# Substitutions in a nanobody against a DUF2249 domain

An arginine, flanked by an aspartate and a glutamate, stands out among the largely acidic loops of the site studied here. The target is a DUF2249 domain-containing protein from Bacillota, possibly one domain of it, and the binder is a 114-residue nanobody. All structures and effects are computed, not measured: each outcome rests on a structure prediction model's score for the interface.

Target sequence: MELDNRGLEPPEPMVRILTALKHLGDGEYILAHNDREPMFLYPRLDEMGYVYRAELQEDGSCLIAIRKPHGGETRP

Starting nanobody: QVQLVESGGGLVQVGGSLRLSCVVSGSVSDIKYMGWYRQAPGKRREMVADISRRGVAEYAGSVKGRFTISRDNAKKTSYLQMNNVKPEDTGVYYCRLNSRGSYWGQGTQVTVSS

Predicted complex (target, then binder):
Amino acid sequence: MELDNRGLEPPEPMVRILTALKHLGDGEYILAHNDREPMFLYPRLDEMGYVYRAELQEDGSCLIAIRKPHGGETRP
Amino acid sequence: QVQLVESGGGLVQVGGSLRLSCVVSGSVSDIKYMGWYRQAPGKRREMVADISRRGVAEYAGSVKGRFTISRDNAKKTSYLQMNNVKPEDTGVYYCRLNSRGSYWGQGTQVTVSS
């Protein structure tokens, strides 16, 4: 599932990501494209037990891939 | 061309205060975010705080309640007020802005002494 959050003001990018996460199934990914690295999102993802990777782009935007942990991965 | 110039760095005693400034010069059309990052020797550069066009600020947990970011859109300037500084705040502080691209300053050293 791809979310383009560029041009949106806080808290809209986070709300859209968190809303999409509520419906995320096993083996699925969210790919979010934000205007900058979503610093506030990371502690939330850690608390919820999601696995994520963020990649800064040359234009200053950020791509964030989020998925559920695979079997054997356990988060608090 | 776009240039970011940090100022206000230096030596500060533990528990003291310091204010960093970042002035943007050159032609830039839409500054979406202005932010501050820092890098201690041997560590990765980490985000400290940023602030949106509408003034919505976000902070790293380690500085929340001690640092305040603000911006003056007319002057294309951001400020980082550092209060109650700790030794772990030592590092090079970089200003960043996001518009249609990402731009970085050259960095200003902050050293917290005991």
């Amino acid at each position: 599932m791809e979310l383009d959050n560029r041009g949106l003001e806080p808290p809209e990018p986070m709300v859209r990501i968190l809303t999409a996460l509520k419906h995320l199934g096993d083996g699925e990914y969210i790919l979010a494209h934000n205007d900058r690295e979503p610093m506030f999102l990371y502690p939330r993802l850690d608390e919820m037990g999601y696995v994520y990777r963020a990649e800064l782009q040359e234009d200053g935007s950020c791509l964030i891939a989020i998925r559920k942990p695979h079997g054997g991965e356990t988060r608090p | 061309q776009v240039q970011l110039v940090e100022s206000g760095g230096g030596l500060v005693q533990v528990g003291g205060s310091l204010r960093l400034s970042c002035v943007v010069s050159g032609s830039v059309s839409d500054i979406k975010y202005m932010g501050w990052y820092r890098q201690a020797p041997g560590k990765r550069r980490e985000m400290v705080a940023d602030i949106s066009r509408r003034g919505v600020a976000e902070y790293a947990g380690s500085v929340k309640g001690r640092f305040t970011i603000s911006r003056d859109n007319a002057k294309k300037t951001s400020y980082l007020q550092m209060n109650n500084v700790k030794p772990e705040d030592t590092g090079v502080y970089y200003c960043r802005l996001n518009s249609r691209g990402s731009y970085w300053g050259q960095g200003t050293q902050v050293t917290v002494s005991s």

Numbering is sequential along each chain and follows no antibody scheme. Each round alters the nanobody that ranks best so far, the incumbent.

## CDR3 and its neighboring loops

Round 1 puts tyrosine in place of Arg100 in CDR3 of the starting design, which the model cannot position reliably on the target. The ranking is essentially unchanged, and the start remains the incumbent. The variant's placement is equally uncertain.

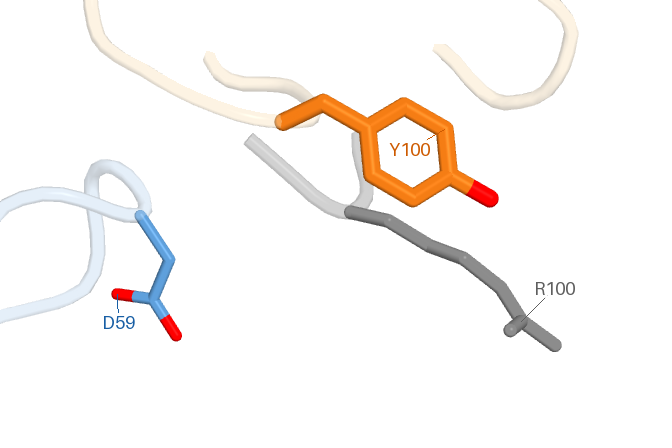
Tyrosine in place of Arg100 with target Asp59; close-ups show old side chains in gray, new ones in orange and target residues in blue. Here and below, any dashes link polar atoms that lie close in one sampled model; a bond that most other predictions lack is treated as absent in the text.

Round 2 combines glycine in place of Asp50 in CDR2 with tyrosine in place of Arg96 and threonine in place of Arg100 in CDR3, none with established contacts. The variant ranks worse. Neither design docks convincingly, so contacts cannot explain the drop.

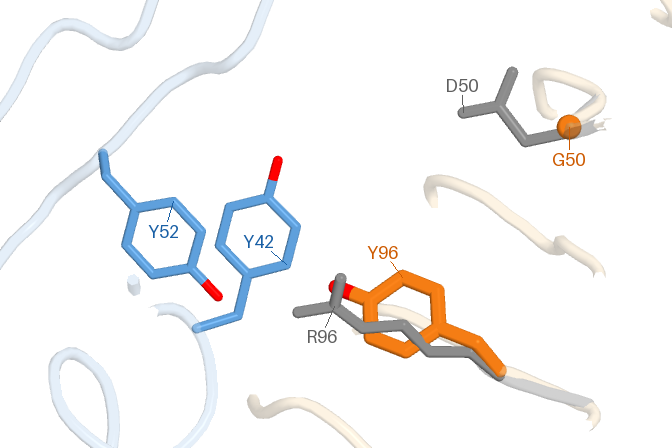
Tyrosine at 96 and glycine at 50 with target Tyr42 and Tyr52, the old binder laid onto the new pose.

Round 3 has glycine in place of Val56 in CDR2, plus leucine in place of Asn98 and asparagine in place of Ser102 in CDR3, again without known partners. Predicted affinity holds about level. The binding mode stays unresolved, and the substitutions are not kept.

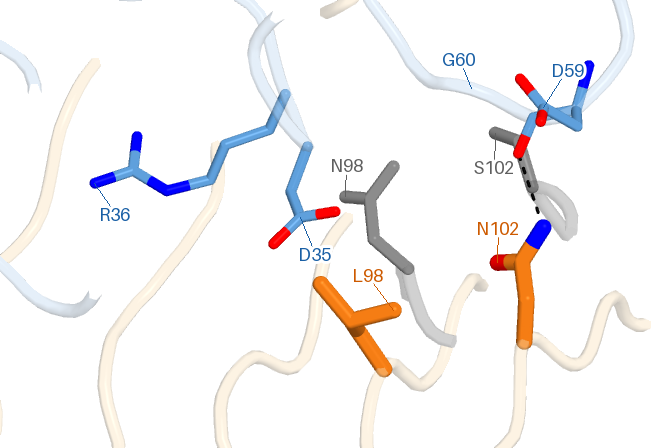
Leucine at 98 and asparagine at 102 with target Asp35, Arg36, Asp59 and Gly60.

Round 4 introduces arginine in place of Lys32 in CDR1, with glycine in place of Arg54 and glutamine in place of Glu58 in CDR2, all without defined contacts beforehand. Predicted affinity rises, and the variant becomes the incumbent.

A credible complex now emerges. Binder Arg32 lies against target Gly7 and forms a salt bridge with target Asp35, while the binder's Gly54 backbone hydrogen-bonds to target Glu9. Binder Gln58 touches the target's Arg36, Met39 and Phe40, hydrogen-bonding to Arg36 and to the backbone of Glu37 and Met39. This round alone cannot apportion the credit.

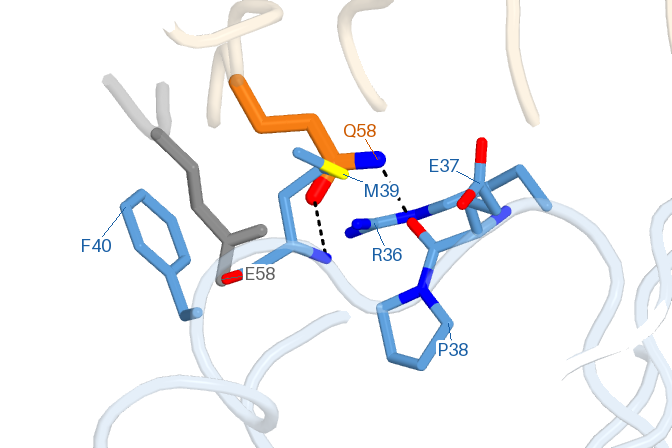
Glutamine in place of Glu58 with target Arg36, Glu37, Pro38, Met39 and Phe40.

## The surface around target Asp35 and Arg36

Round 5 places glutamate in place of Tyr33, a CDR1 residue resting against the target's Pro10, Asp35 and Arg36. In CDR2, histidine replaces Gly54, the partner of target Glu9, and isoleucine replaces Tyr59, which grazes target Met39. The calculation disfavors the combination. Docking becomes uncertain; a new carboxylate near target Asp35 may be repelled, although any of the three could be responsible.

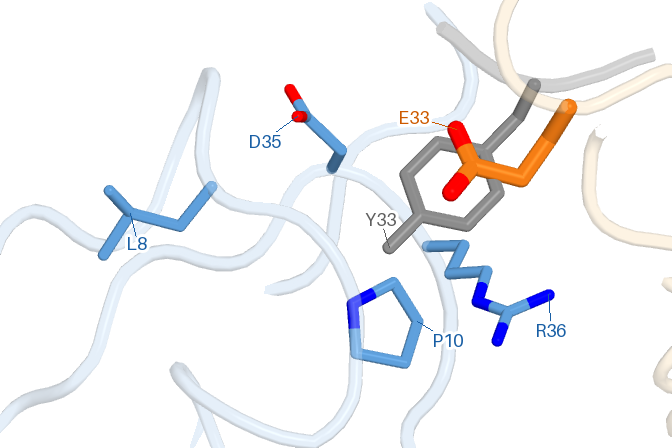
Glutamate in place of Tyr33 with target Leu8, Pro10, Asp35 and Arg36.

Round 6 tests tyrosine in place of Arg96 alone. This arginine hydrogen-bonds to the backbone of the target's Asp35 and Asp59 and touches its Gly60. The variant is predicted to bind worse. Its placement is unreliable, probably because tyrosine lacks the spread of hydrogen-bond donors that lets arginine join two target loops.

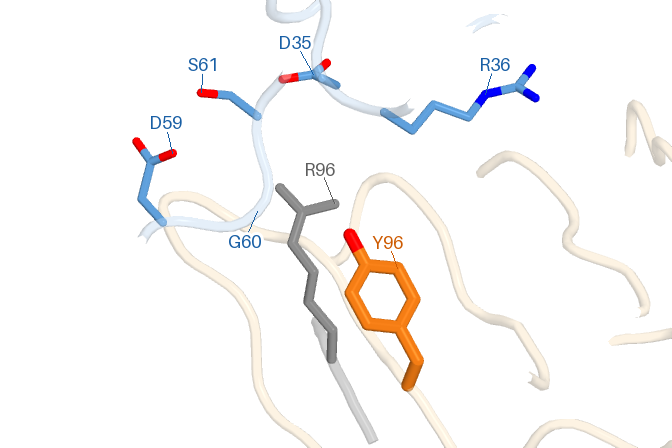
Tyrosine in place of Arg96 with target Asp35, Arg36, Asp59, Gly60 and Ser61.

Round 7 sets asparagine in place of Asp50, which lies against target Arg36. Predicted affinity falls sharply. The model no longer settles on a complex. Because the two side chains are similar in shape, the likely cause is the loss of negative charge beside the arginine.

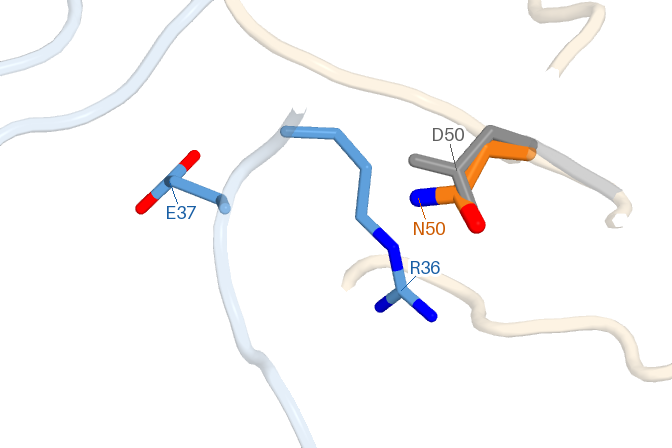
Asparagine in place of Asp50 with target Arg36 and Glu37, the variant laid onto the earlier design's pose.

Round 8 uses tyrosine in place of Gln58, the binder's link to the target stretch from Arg36 to Phe40. The result is inferior by the score. No dependable arrangement remains, suggesting that a bulky ring cannot reproduce the amide's hydrogen bonds, despite the nonpolar neighbors.

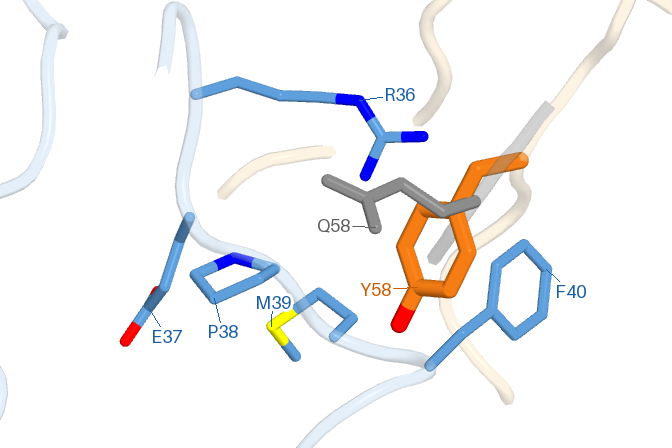
Tyrosine in place of Gln58 with target Arg36, Glu37, Pro38, Met39 and Phe40.

Round 9 puts histidine in place of Arg96, the bridge between the target's Asp35 and Asp59 loops. This ranks worse. His96 makes no consistent contact, and binder Ser102 loses its hydrogen bond to the target's Asp59 backbone, although binder Asn98 gains one to the target's Asp35 backbone. Histidine is probably too short, and too weakly basic, to stand in.

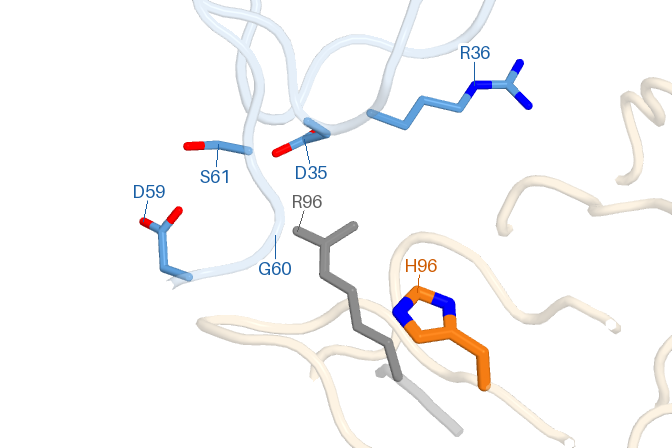
Histidine in place of Arg96 with target Asp35, Arg36, Asp59, Gly60 and Ser61.

Round 10 restores glutamate in place of Gln58, whose partners include the backbone of target Glu37 and Met39. Predicted affinity falls. The docking loses definition, plausibly because a carboxylate cannot donate hydrogen bonds and brings negative charge near target Glu37. This reversal indicates that glutamine contributes to the gain in round 4.

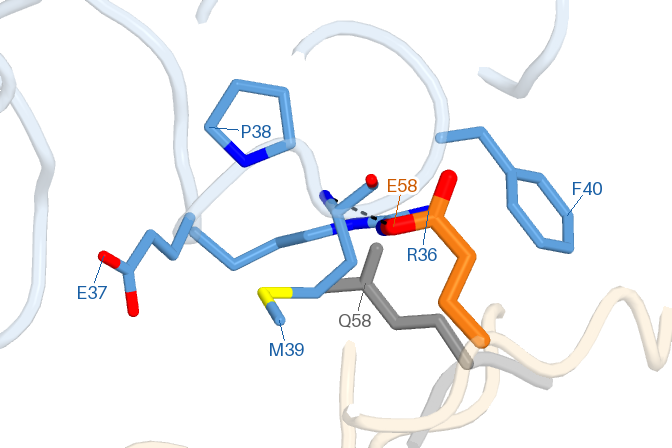
Glutamate in place of Gln58 with target Arg36, Glu37, Pro38, Met39 and Phe40.

## Contacts near target Gly7, Pro10 and Asp59

Round 11 has proline in place of Arg32, which touches target Gly7 and pairs with target Asp35. The score is about the same, and the incumbent stays. Proline keeps the Gly7 contact, while binder Asn98 gains a hydrogen bond to target Asp35. The salt bridge appears dispensable, perhaps because that new bond compensates.

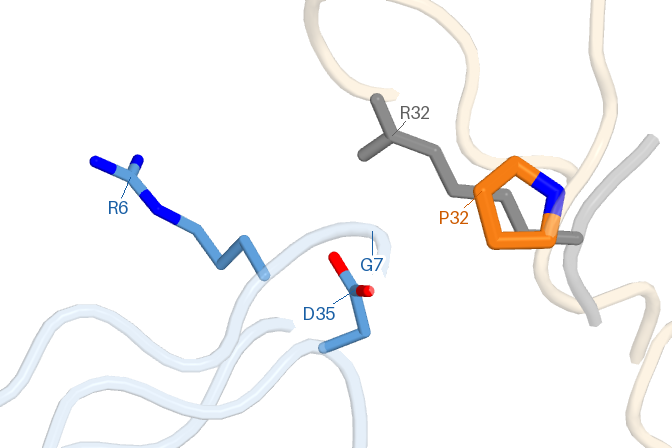
Proline in place of Arg32 with target Arg6, Gly7 and Asp35.

Round 12 tries glycine in place of Ser102, which rests against target Asp59 and hydrogen-bonds to its backbone. The substitution is disfavored by the calculation. Glycine makes a backbone-to-backbone hydrogen bond with that residue but loses the packing, and its flexibility may also loosen CDR3.

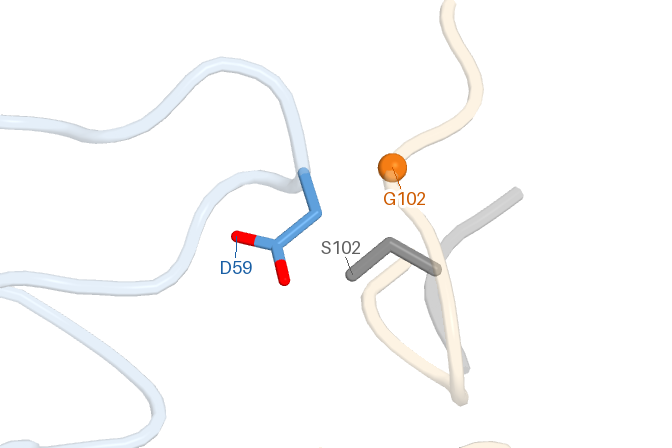
Glycine in place of Ser102 with target Asp59.

Round 13 joins glycine in place of Ser102, beside target Asp59, to histidine in place of Arg32, beside target Gly7 and Asp35. It adds alanine in place of Ser52, a CDR2 residue that hydrogen-bonds to target Glu9 and touches target Pro10. The variant ranks worse. Its position on the target is unclear. Gly102 is unfavorable even alone, so the effects of the other two remain unknown.

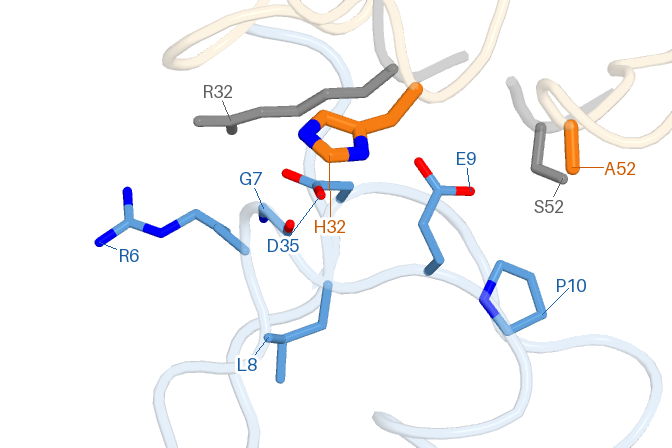
Histidine at 32 and alanine at 52 with target Arg6, Gly7, Leu8, Glu9, Pro10 and Asp35.

Round 14 introduces methionine in place of Val56, which leans on target Pro10. The variant is superior by the score and becomes the incumbent. Met56 contacts target Phe40 instead, and binder Arg32 adds a contact with target Glu9. The longer, flexible side chain probably reaches a nonpolar surface that valine cannot.

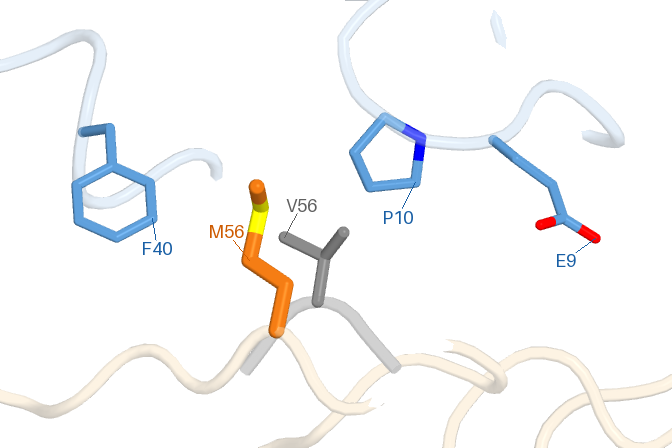
Methionine in place of Val56 with target Glu9, Pro10 and Phe40.

## CDR2 and the target stretch from Asp35 to Phe40

Round 15 combines glutamate in place of Tyr33, threonine in place of Asp50 and threonine in place of Arg96. Tyr33 hydrogen-bonds to the target's Leu8 backbone and touches its Pro10, Asp35 and Arg36. Asp50 forms a salt bridge with target Arg36, and Arg96 links the target's Asp35 and Asp59 backbones. The variant is predicted to bind far worse. No reliable complex forms, consistent with the earlier losses at 50 and 96, though the individual effects are inseparable.

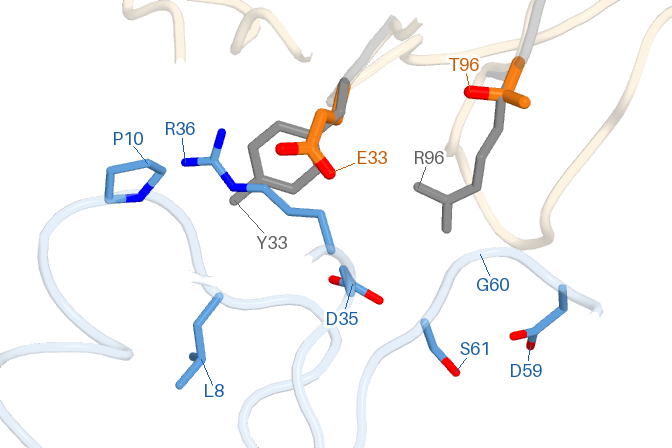
Glutamate at 33 and threonine at 96 with target Leu8, Pro10, Asp35, Arg36, Asp59, Gly60 and Ser61, the variant laid onto the earlier design's pose.

Round 16 puts leucine in place of Tyr59, which only brushes target Met39. Predicted affinity falls. Leu59 has no lasting target contact. Binder Arg32 loses its contact with target Glu9, while binder Ser52 gains one with target Pro10 and binder Gln58 a hydrogen bond to target Arg36. These shifts do not clearly explain the decline.

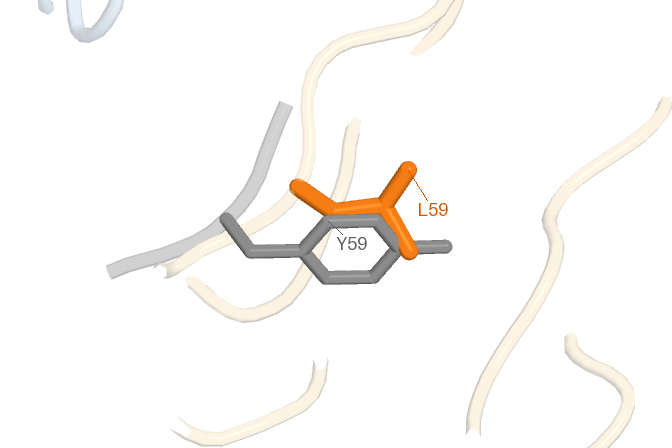
Leucine in place of Tyr59, with no target residue close enough to be drawn.

Round 17 tests leucine in place of Asn98, which sits against target Asp35. The calculation favors this variant, which takes over as incumbent. Leucine keeps that contact. Binder Arg32 now forms a salt bridge with target Glu9, and binder Tyr33 and Gln58 gain hydrogen bonds to target Arg36, each at the cost of some packing. The benefit may be indirect and dependent on context, since the round 3 combination containing leucine shows no gain.

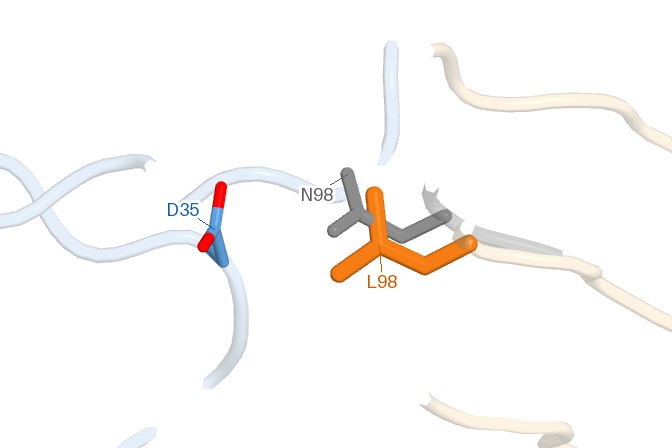
Leucine in place of Asn98 with target Asp35.

Round 18 sets glutamate in place of Asp50, the salt-bridge partner of target Arg36. The variant is far inferior by the score. The salt bridge survives, but binder Gln58 loses its hydrogen bonds to target Arg36 and the target's Glu37 and Met39 backbone. The extra methylene probably disturbs this network, so length appears to matter alongside charge.

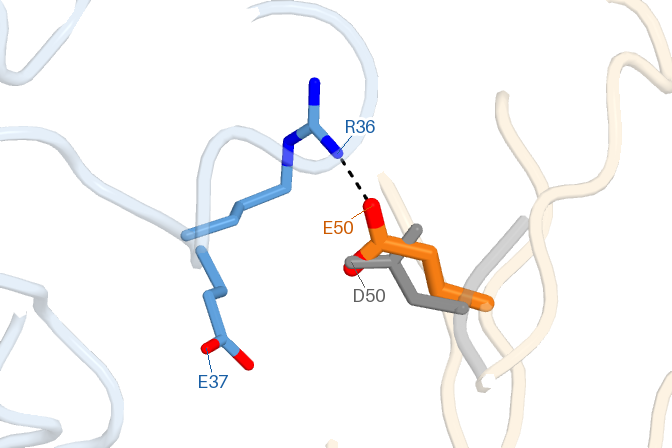
Glutamate in place of Asp50 with target Arg36 and Glu37.

Round 19 uses phenylalanine in place of Gln58, which holds those hydrogen bonds and touches target Met39 and Phe40. It ranks far worse. The model finds no trustworthy placement. As with tyrosine, a ring seems a poor replacement for the amide, and this one has no polar group at all.

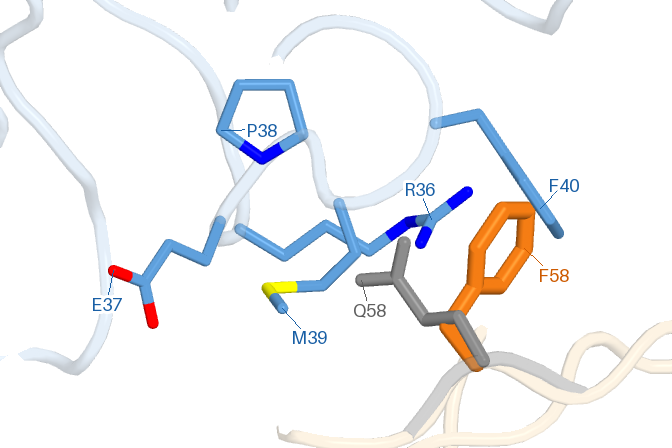
Phenylalanine in place of Gln58 with target Arg36, Glu37, Pro38, Met39 and Phe40, the variant laid onto the earlier design's pose.

## The interface as a whole

The best design is that of round 17, carrying Arg32, Gly54, Met56, Gln58 and Leu98. It ranks far better than the start, and its predicted interface is moderately confident.

Final nanobody: QVQLVESGGGLVQVGGSLRLSCVVSGSVSDIRYMGWYRQAPGKRREMVADISRGGMAQYAGSVKGRFTISRDNAKKTSYLQMNNVKPEDTGVYYCRLLSRGSYWGQGTQVTVSS

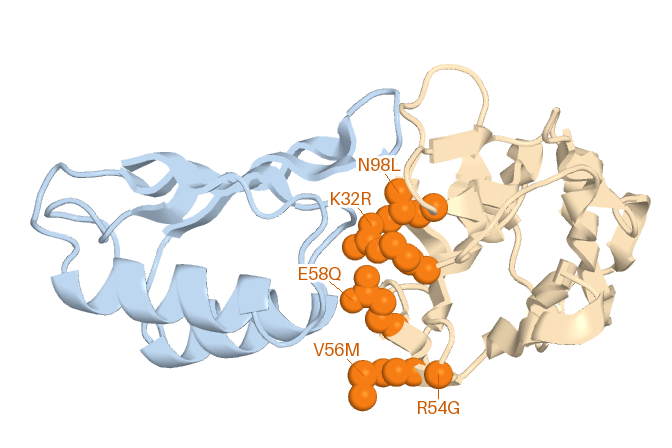
The final complex, with the target in pale blue, the binder in pale orange and side chains that differ from the start as orange spheres.

The predictions favor three closely specified binder residues. Position 50 calls for a short acidic side chain facing target Arg36. Position 58 suits glutamine, whose neutral amide bonds to that arginine and the nearby target backbone. Position 96 suits arginine, which reaches the backbone of the target's Asp35, Asp59 and Gly60.

Around them, the calculation prefers methionine at 56, leucine at 98, tyrosine at 59 and serine at 102, although Met56 shows no direct contact in the final model. Binder Arg32 pairs with target Glu9 and Asp35, but proline does about as well in an earlier design. Binder Tyr33 supports target Arg36 and is never varied alone. The untested framework adds contacts: Tyr37 and Arg45 with target Leu56, Met47 with target Met39, and Trp104 with the target's Glu58 to Gly60.

The predictions argue against neutralizing or lengthening binder Asp50, placing an acid or a ring at 58, putting histidine or tyrosine at 96, and trimming Ser102 to glycine. On this largely acidic site, they favor well-placed hydrogen-bond donors and a carboxylate of the proper reach for the target's arginine.